The target is the SseB protein N-terminal domain-containing protein from Phycisphaerae.

Target sequence: MVRIETTTYDHAVEQLHQTGTTQARKRVWDLINSQPSLYFVQCGSGSSVVPWVMFEGDEPMAMVFTSWERAKQAAASCIEQKHEIRVVGLPTNAASMYINAIAAQGVPTVCFNHGPQRFDAPMDEVLIAVGSLTRL

Starting minibinder: DRRRREEAEFESRLLRILRESGALFVDGERVPPTREILRRILRGFFSLERRMARLLREGRRSKFFDFAR

Here is the predicted structure of the unmutated complex.
Amino acid sequence: MVRIETTTYDHAVEQLHQTGTTQARKRVWDLINSQPSLYFVQCGSGSSVVPWVMFEGDEPMAMVFTSWERAKQAAASCIEQKHEIRVVGLPTNAASMYINAIAAQGVPTVCFNHGPQRFDAPMDEVLIAVGSLTRL
Amino acid sequence: DRRRREEAEFESRLLRILRESGALFVDGERVPPTREILRRILRGFFSLERRMARLLREGRRSKFFDFAR
Repeated sequence: MVRIETTTYDHAVEQLHQTGTTQARKRVWDLINSQPSLYFVQCGSGSSVVPWVMFEGDEPMAMVFTSWERAKQAAASCIEQKHEIRVVGLPTNAASMYINAIAAQGVPTVCFNHGPQRFDAPMDEVLIAVGSLTRL
Repeated sequence: DRRRREEAEFESRLLRILRESGALFVDGERVPPTREILRRILRGFFSLERRMARLLREGRRSKFFDFAR
């Protein structure tokens, strides 16, 4: 079992969940942008390996992670083992370009760090916030 | 052909950014940012919209396209 250490990011997300304030949300964005890299899962088989998108109801979500270990753990718990899995880590400015490409495919929401301490945001906020100074 | 050119342009822009920053990770390991590796990473991107539309039409119960669950 992969251990995921509780981080300053996880504490900030807990504060956002408890309070819902603009200040708490800005802190989460600042911490996302301070990450040297963001991580993405791709899944499938052969030529059909694509960015991992999860549906909640009828809405697809792009899956983004702040570490390789978190991405690996979420993929292991959610994706059947018969599928090929690739975890891609990109510097945050390149990550914003990757996310923009997913947005262009019609994905309206991003989920950061799927699990109990997940942070969800609408894509239009994500495209403004990631890779730049965050102001809400 | 037009699609291939758009994909190549996106690939080249991303490659340039990765070379400037010097970091690309695949499965937890730093790898050199090469066009070959990037092409593999980007291969399925442009089919994602079609896949999602199909899943929604079919109620997302098709096991061929339900790779999120």

Every structure and every effect on binding described here is computed rather than measured.

Problem: Does F to L at position 46, in a binder loop, make a better predicted binder?

Solution: No, a worse one. The ring only grazes target Q105, and leucine makes no lasting contact. Packing also shifts elsewhere, so the ring may support the binder's shape. The starting design remains the reference, the best so far, on which each edit is made.

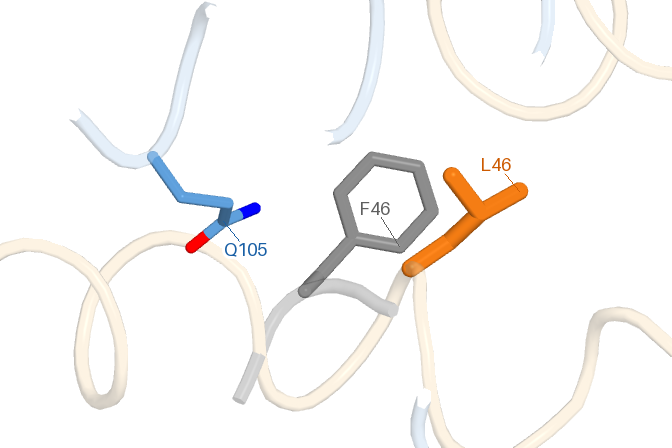
F to L at position 46 beside target Q105, with the old side chain gray, the new one orange and the target blue. Here and below, any dashes link polar atoms that lie close in one sampled model; only those that persist from model to model count as bonds in the text.

Problem: In the model, does I to W at position 17, in the binder's first helix, tighten or loosen the complex?

Solution: It loosens it greatly. Isoleucine rests on target A94, whereas the variant cannot be placed reliably. The bulky indole probably does not fit there.

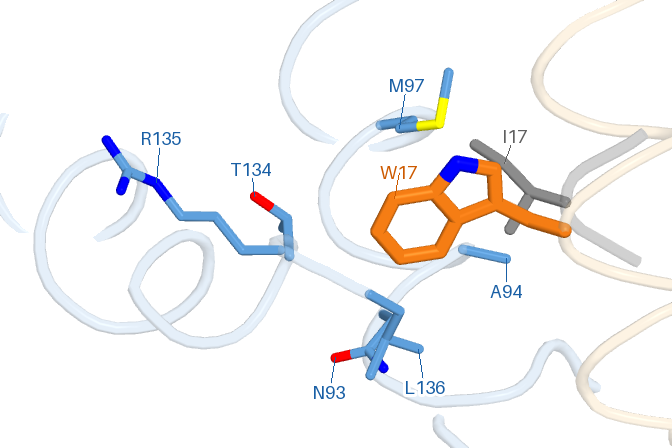
I to W at position 17, with target N93, A94 and M97.

Problem: Is predicted binding better after V to W at position 26, in the binder's first strand, or not?

Solution: It is worse. Both side chains lie against target R86, so the added bulk finds no new partner, and binder L48 loses target P51.

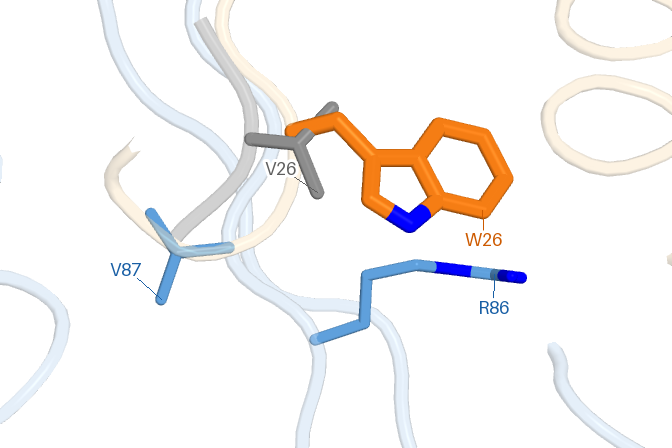
V to W at position 26, with target R86 and V87.

Problem: Judge the variant with I to T at position 41, in the binder's second helix: does predicted binding drop?

Solution: Yes, steeply. Isoleucine covers target V88 while its backbone hydrogen-bonds to target Q42. With threonine, no dependable arrangement emerges, suggesting that a smaller, polar side chain cannot supply the hydrophobic contact.

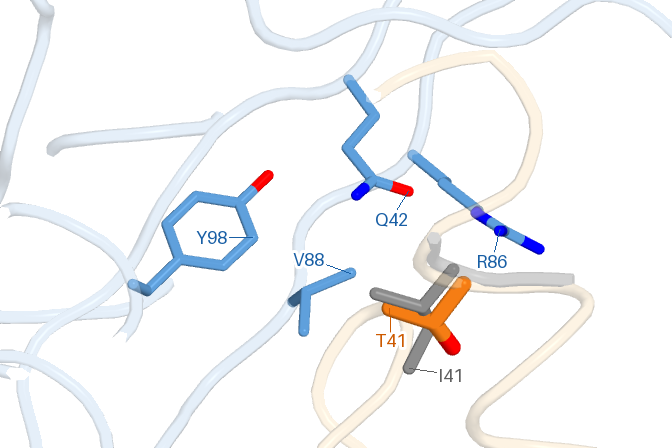
I to T at position 41, with target Q42 and V88.

Problem: Does L to F at position 18, in the first helix, make a better predicted binder?

Solution: No, a far worse one. Leucine nestles against target L90 and P91, while phenylalanine leaves the binder's placement uncertain. The spot may require leucine's particular shape.

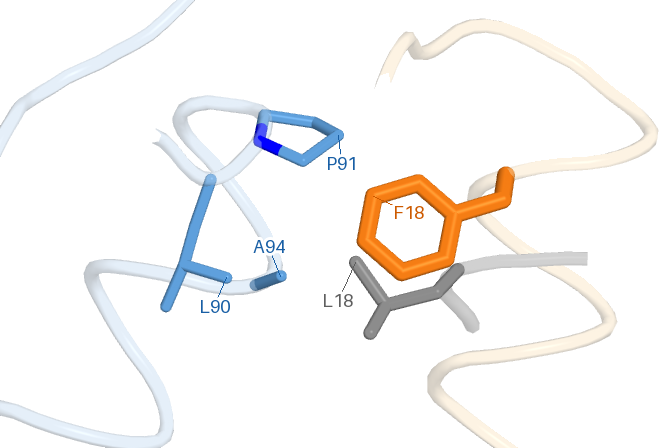
L to F at position 18, with target L90, P91 and A94.

Problem: Does L to M at that same position tighten or loosen the modelled complex?

Solution: It loosens it greatly. Methionine still reaches target L90 and P91, but binder A23, L48 and L55 lose target P91, P51 and F55, respectively. A flexible, unbranched chain may brace the binder less well.

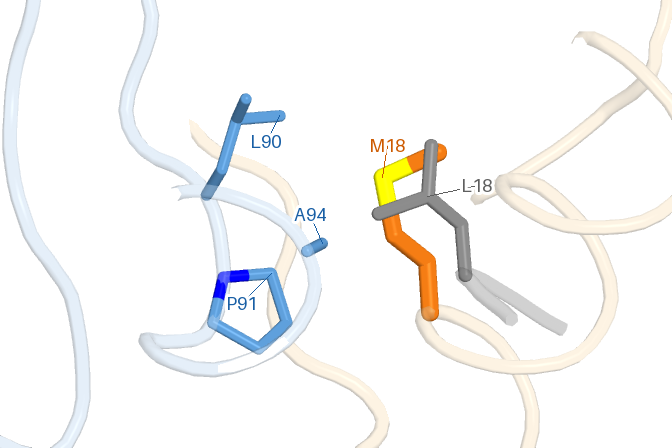
L to M at position 18, with target L90, P91 and A94.

Problem: Is computed binding better after L to Y at position 14, in the first helix, or not?

Solution: It is worse. Tyrosine keeps leucine's contacts with target A94 and M97 and adds a hydrogen bond to the A94 backbone. However, binder F10, L18 and A23 each lose some packing, perhaps the price of accommodating the hydroxyl.

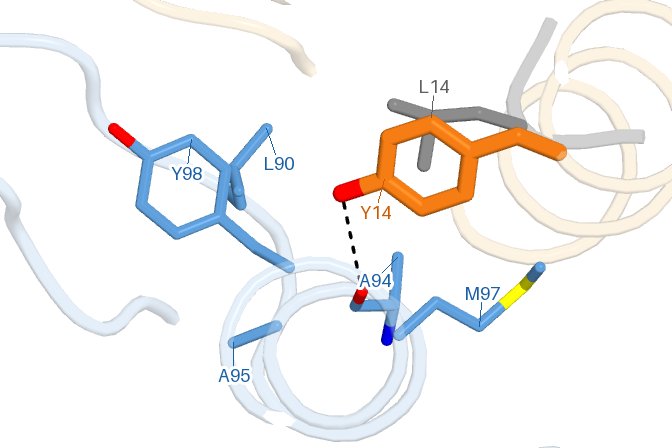
L to Y at position 14, with target A94 and M97.

Problem: Judge D to F at position 27, in the loop after the binder's first strand: does predicted binding drop?

Solution: Yes, sharply. The backbones still pair at target V87, but phenylalanine cannot make aspartate's additional hydrogen bond to that residue's backbone. New packing against target R86 apparently does not compensate.

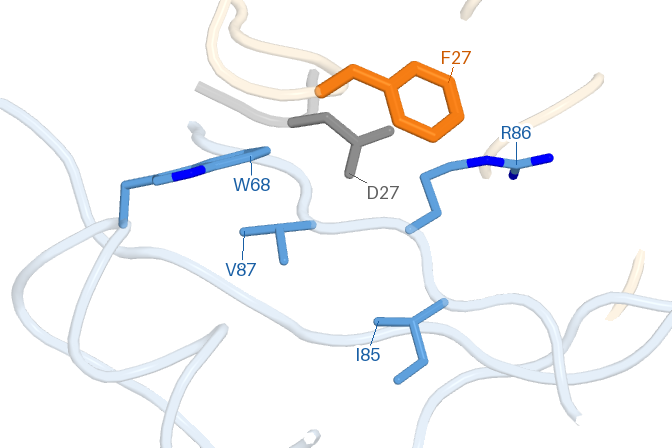
D to F at position 27, with target R86 and V87.

Problem: Does D to N at that same loop position make a better predicted binder?

Solution: Yes, it does, and this variant becomes the reference. Asparagine preserves aspartate's hydrogen bonding with target V87, so the contacts alone do not explain the gain. A neutral amide may be easier to withdraw from water than a charged carboxylate.

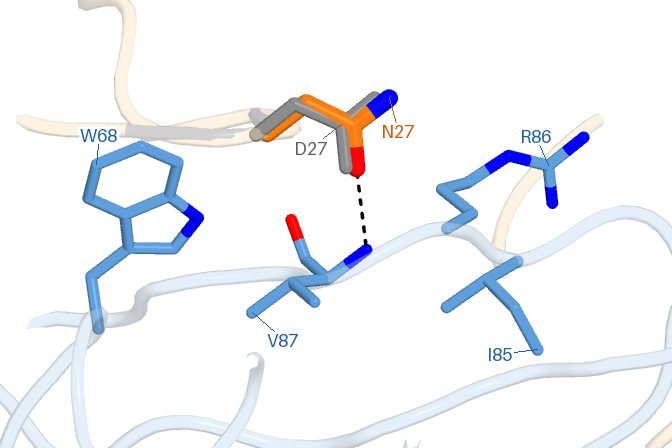
D to N at position 27, with target R86 and V87.

Problem: In the model, does L to Y at position 18, in the first helix, tighten or loosen the complex?

Solution: It loosens it greatly. The reference's leucine touches target L90, P91 and A94; tyrosine yields no trustworthy complex. Since phenylalanine and methionine also fare badly, shape seems to matter beyond hydrophobicity.

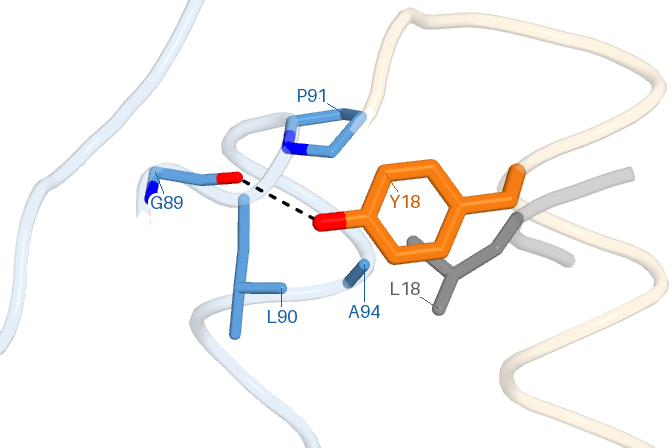
L to Y at position 18, with target L90, P91 and A94.

Problem: Is predicted binding better after L to N at position 56, in the binder's third helix, or not?

Solution: It is worse. Leucine leans on target F55 and D58, whereas asparagine holds neither, and binder M52 also loses F55. A polar amide is probably a poor partner for that aromatic surface.

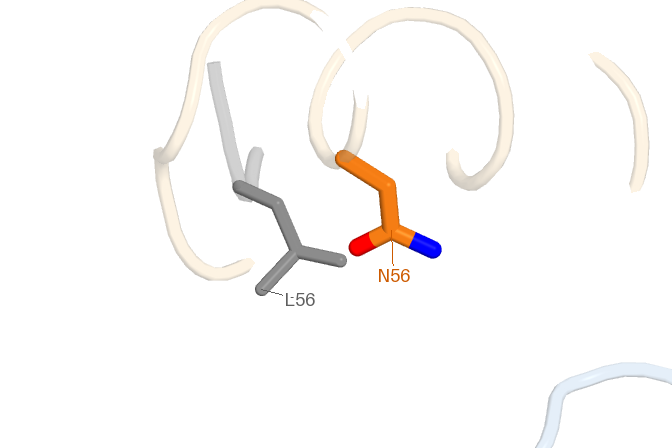
L to N at position 56, with the old binder overlaid on the new pose and no target residue near enough to draw.

Problem: Judge S to R at position 47, in the loop before the third helix: does computed binding drop?

Solution: Yes, it drops. Serine just brushes target Q105, while arginine hydrogen-bonds to the backbone of the target's own S47. Other contacts form too, but binder L48 and R51 lose target V53 and V50, which may outweigh the gains.

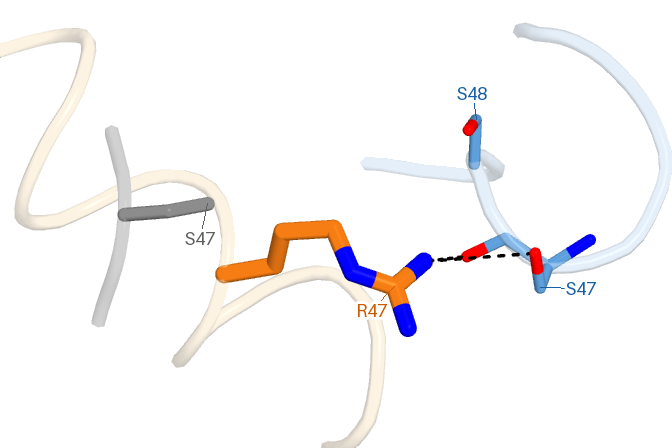
S to R at binder position 47, with target S47 and S48.

Problem: Does F to L at position 45, in the second helix, make a better predicted binder?

Solution: Yes, it does, and the edit joins N27 in the reference. Leucine fills the same hydrophobic site, formed by target P51, Y98, A101 and I102, and binder L42 now reaches Y98. The smaller nonpolar side chain may let the helix settle more snugly.

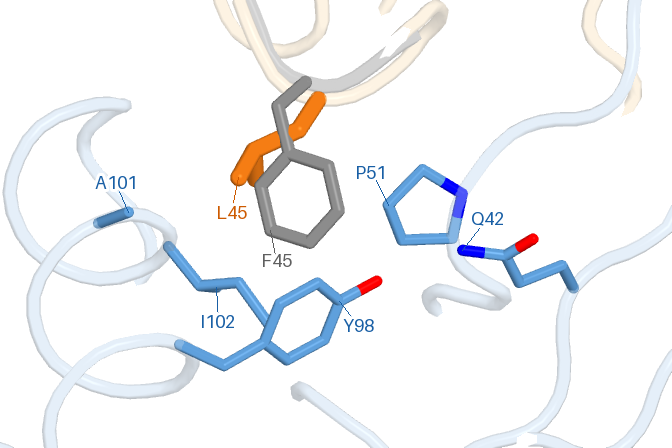
F to L at position 45, with target P51, Y98, A101 and I102.

Problem: Does K to N at position 63, in the binder's tail loop, tighten or loosen the modelled complex?

Solution: Neither; it is about the same, and lysine stays. Lysine lies along target M54, which asparagine scarcely reaches, so that contact seems to contribute little.

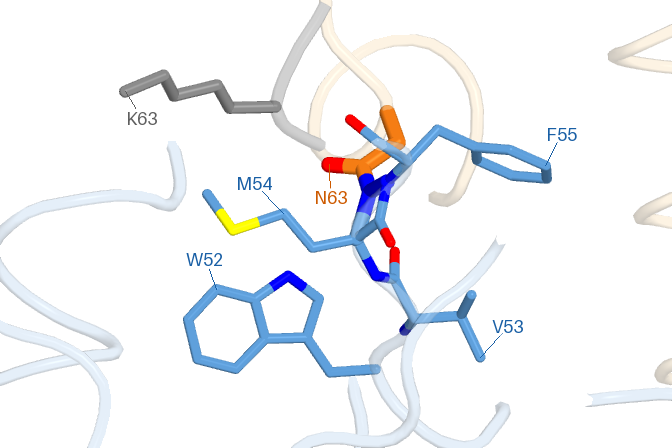
K to N at position 63 near target M54, with the old binder overlaid on the new pose.

Problem: Is predicted binding better after L to F at position 14, in the first helix, or not?

Solution: Not better; essentially unchanged, so leucine stays. The ring adds target L90 and Y98 to A94 and M97, while other contacts come and go. Its tolerance here suggests that tyrosine's difficulty lies in the hydroxyl.

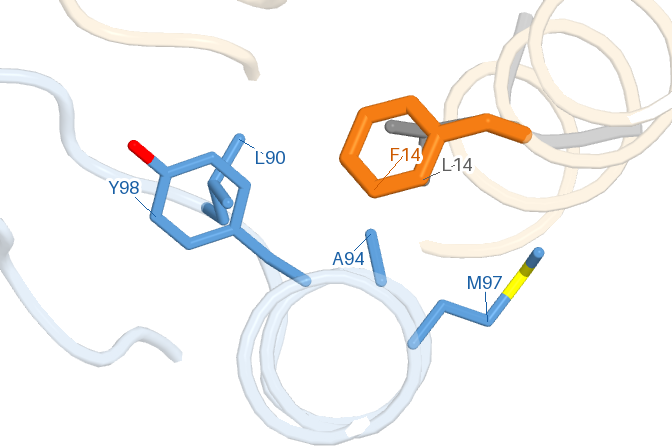
L to F at position 14, with target L90, A94, M97 and Y98.

Problem: Judge L to Q at position 45, in the second helix: does predicted binding drop?

Solution: Yes, steeply. Glutamine keeps target P51, Y98 and A101 and hydrogen-bonds to Y98, but loses I102. The new bonds probably cannot repay the cost of burying an amide in a hydrophobic site.

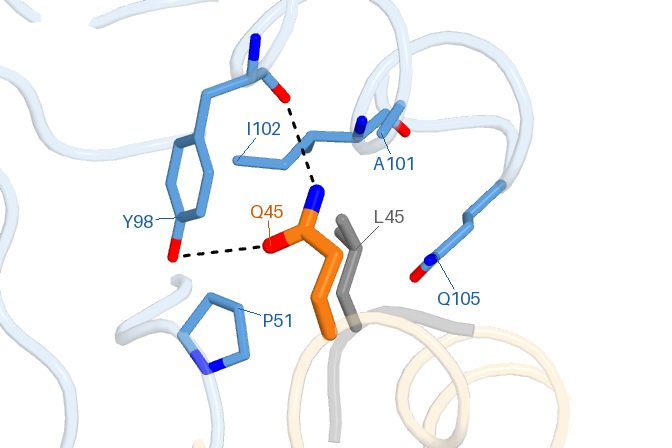
L to Q at position 45, with target P51, Y98, A101 and I102.

Problem: Does M to I at position 52, in the third helix, make a better predicted binder?

Solution: No, it is much the same, and methionine stays. Isoleucine gives up target V107 but retains F55 and P60, which seems to be enough hydrophobic cover.

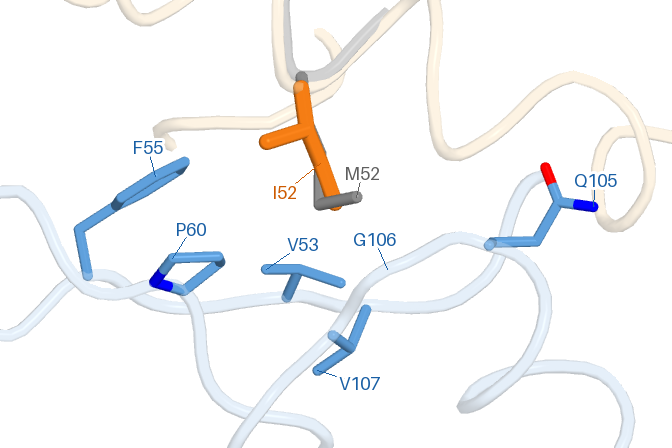
M to I at position 52, with target F55, P60 and V107.

Problem: In the model, does S to G at position 62, in the tail loop, tighten or loosen the complex?

Solution: Neither appreciably, so serine stays. It only skims target F55, and glycine has no stable contact, so there is apparently little to lose.

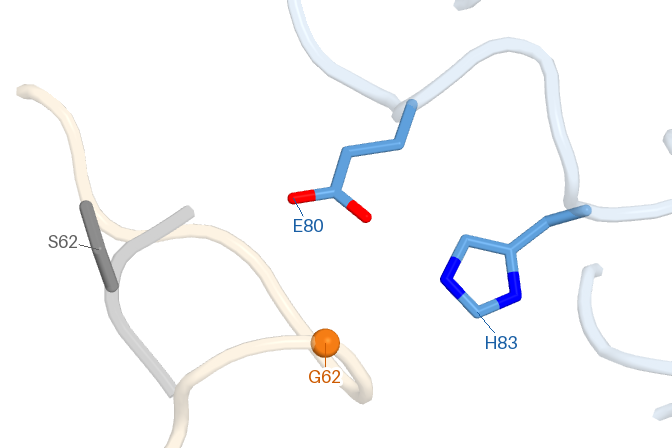
S to G at position 62, with target E80 and H83 and the old binder overlaid on the new pose.

Problem: Is computed binding better after V to I at position 26, in the first strand, or not?

Solution: Not better; about level, so valine stays. Isoleucine keeps target R86 and adds V88. Like valine, it is compact and β-branched, which may suit this strand better than tryptophan does.

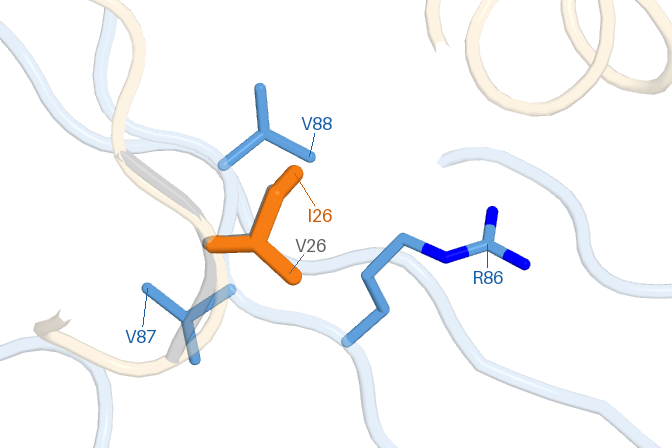
V to I at position 26, with target R86, V87 and V88.

The best design carries D to N at position 27 and F to L at position 45. Its interface is confidently modelled, and it is predicted to bind far better than the start.

Final sequence: DRRRREEAEFESRLLRILRESGALFVNGERVPPTREILRRILRGLFSLERRMARLLREGRRSKFFDFAR

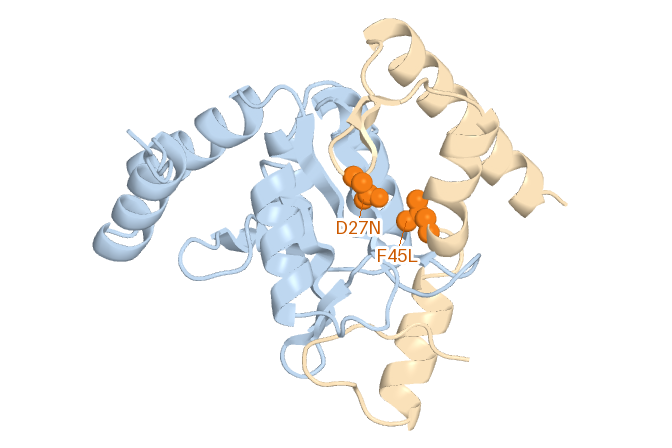
The final complex, with the target pale blue, the binder pale orange and the edited side chains N27 and L45 as orange spheres.

What, then, does this target want? The predictions favor well-fitted hydrophobic side chains: leucine at binder position 45 among target P51, Y98, A101 and I102, leucine at 18 against target L90 and P91, and isoleucines at 17 and 41 against target A94 and V88. Target F55 is best covered by leucine at 56 with methionine or isoleucine at 52. Binder position 14 accepts leucine or phenylalanine, 26 accepts valine or isoleucine, and 46 prefers phenylalanine to leucine. At 27, the favored side chain is a neutral amide that hydrogen-bonds to the backbone of target V87.

The predictions disfavor aromatic replacements at binder positions 17, 18, 26 and 27, methionine at 18, arginine at 47, and polar groups at 14, 41, 45 and 56, even when these bring a new hydrogen bond.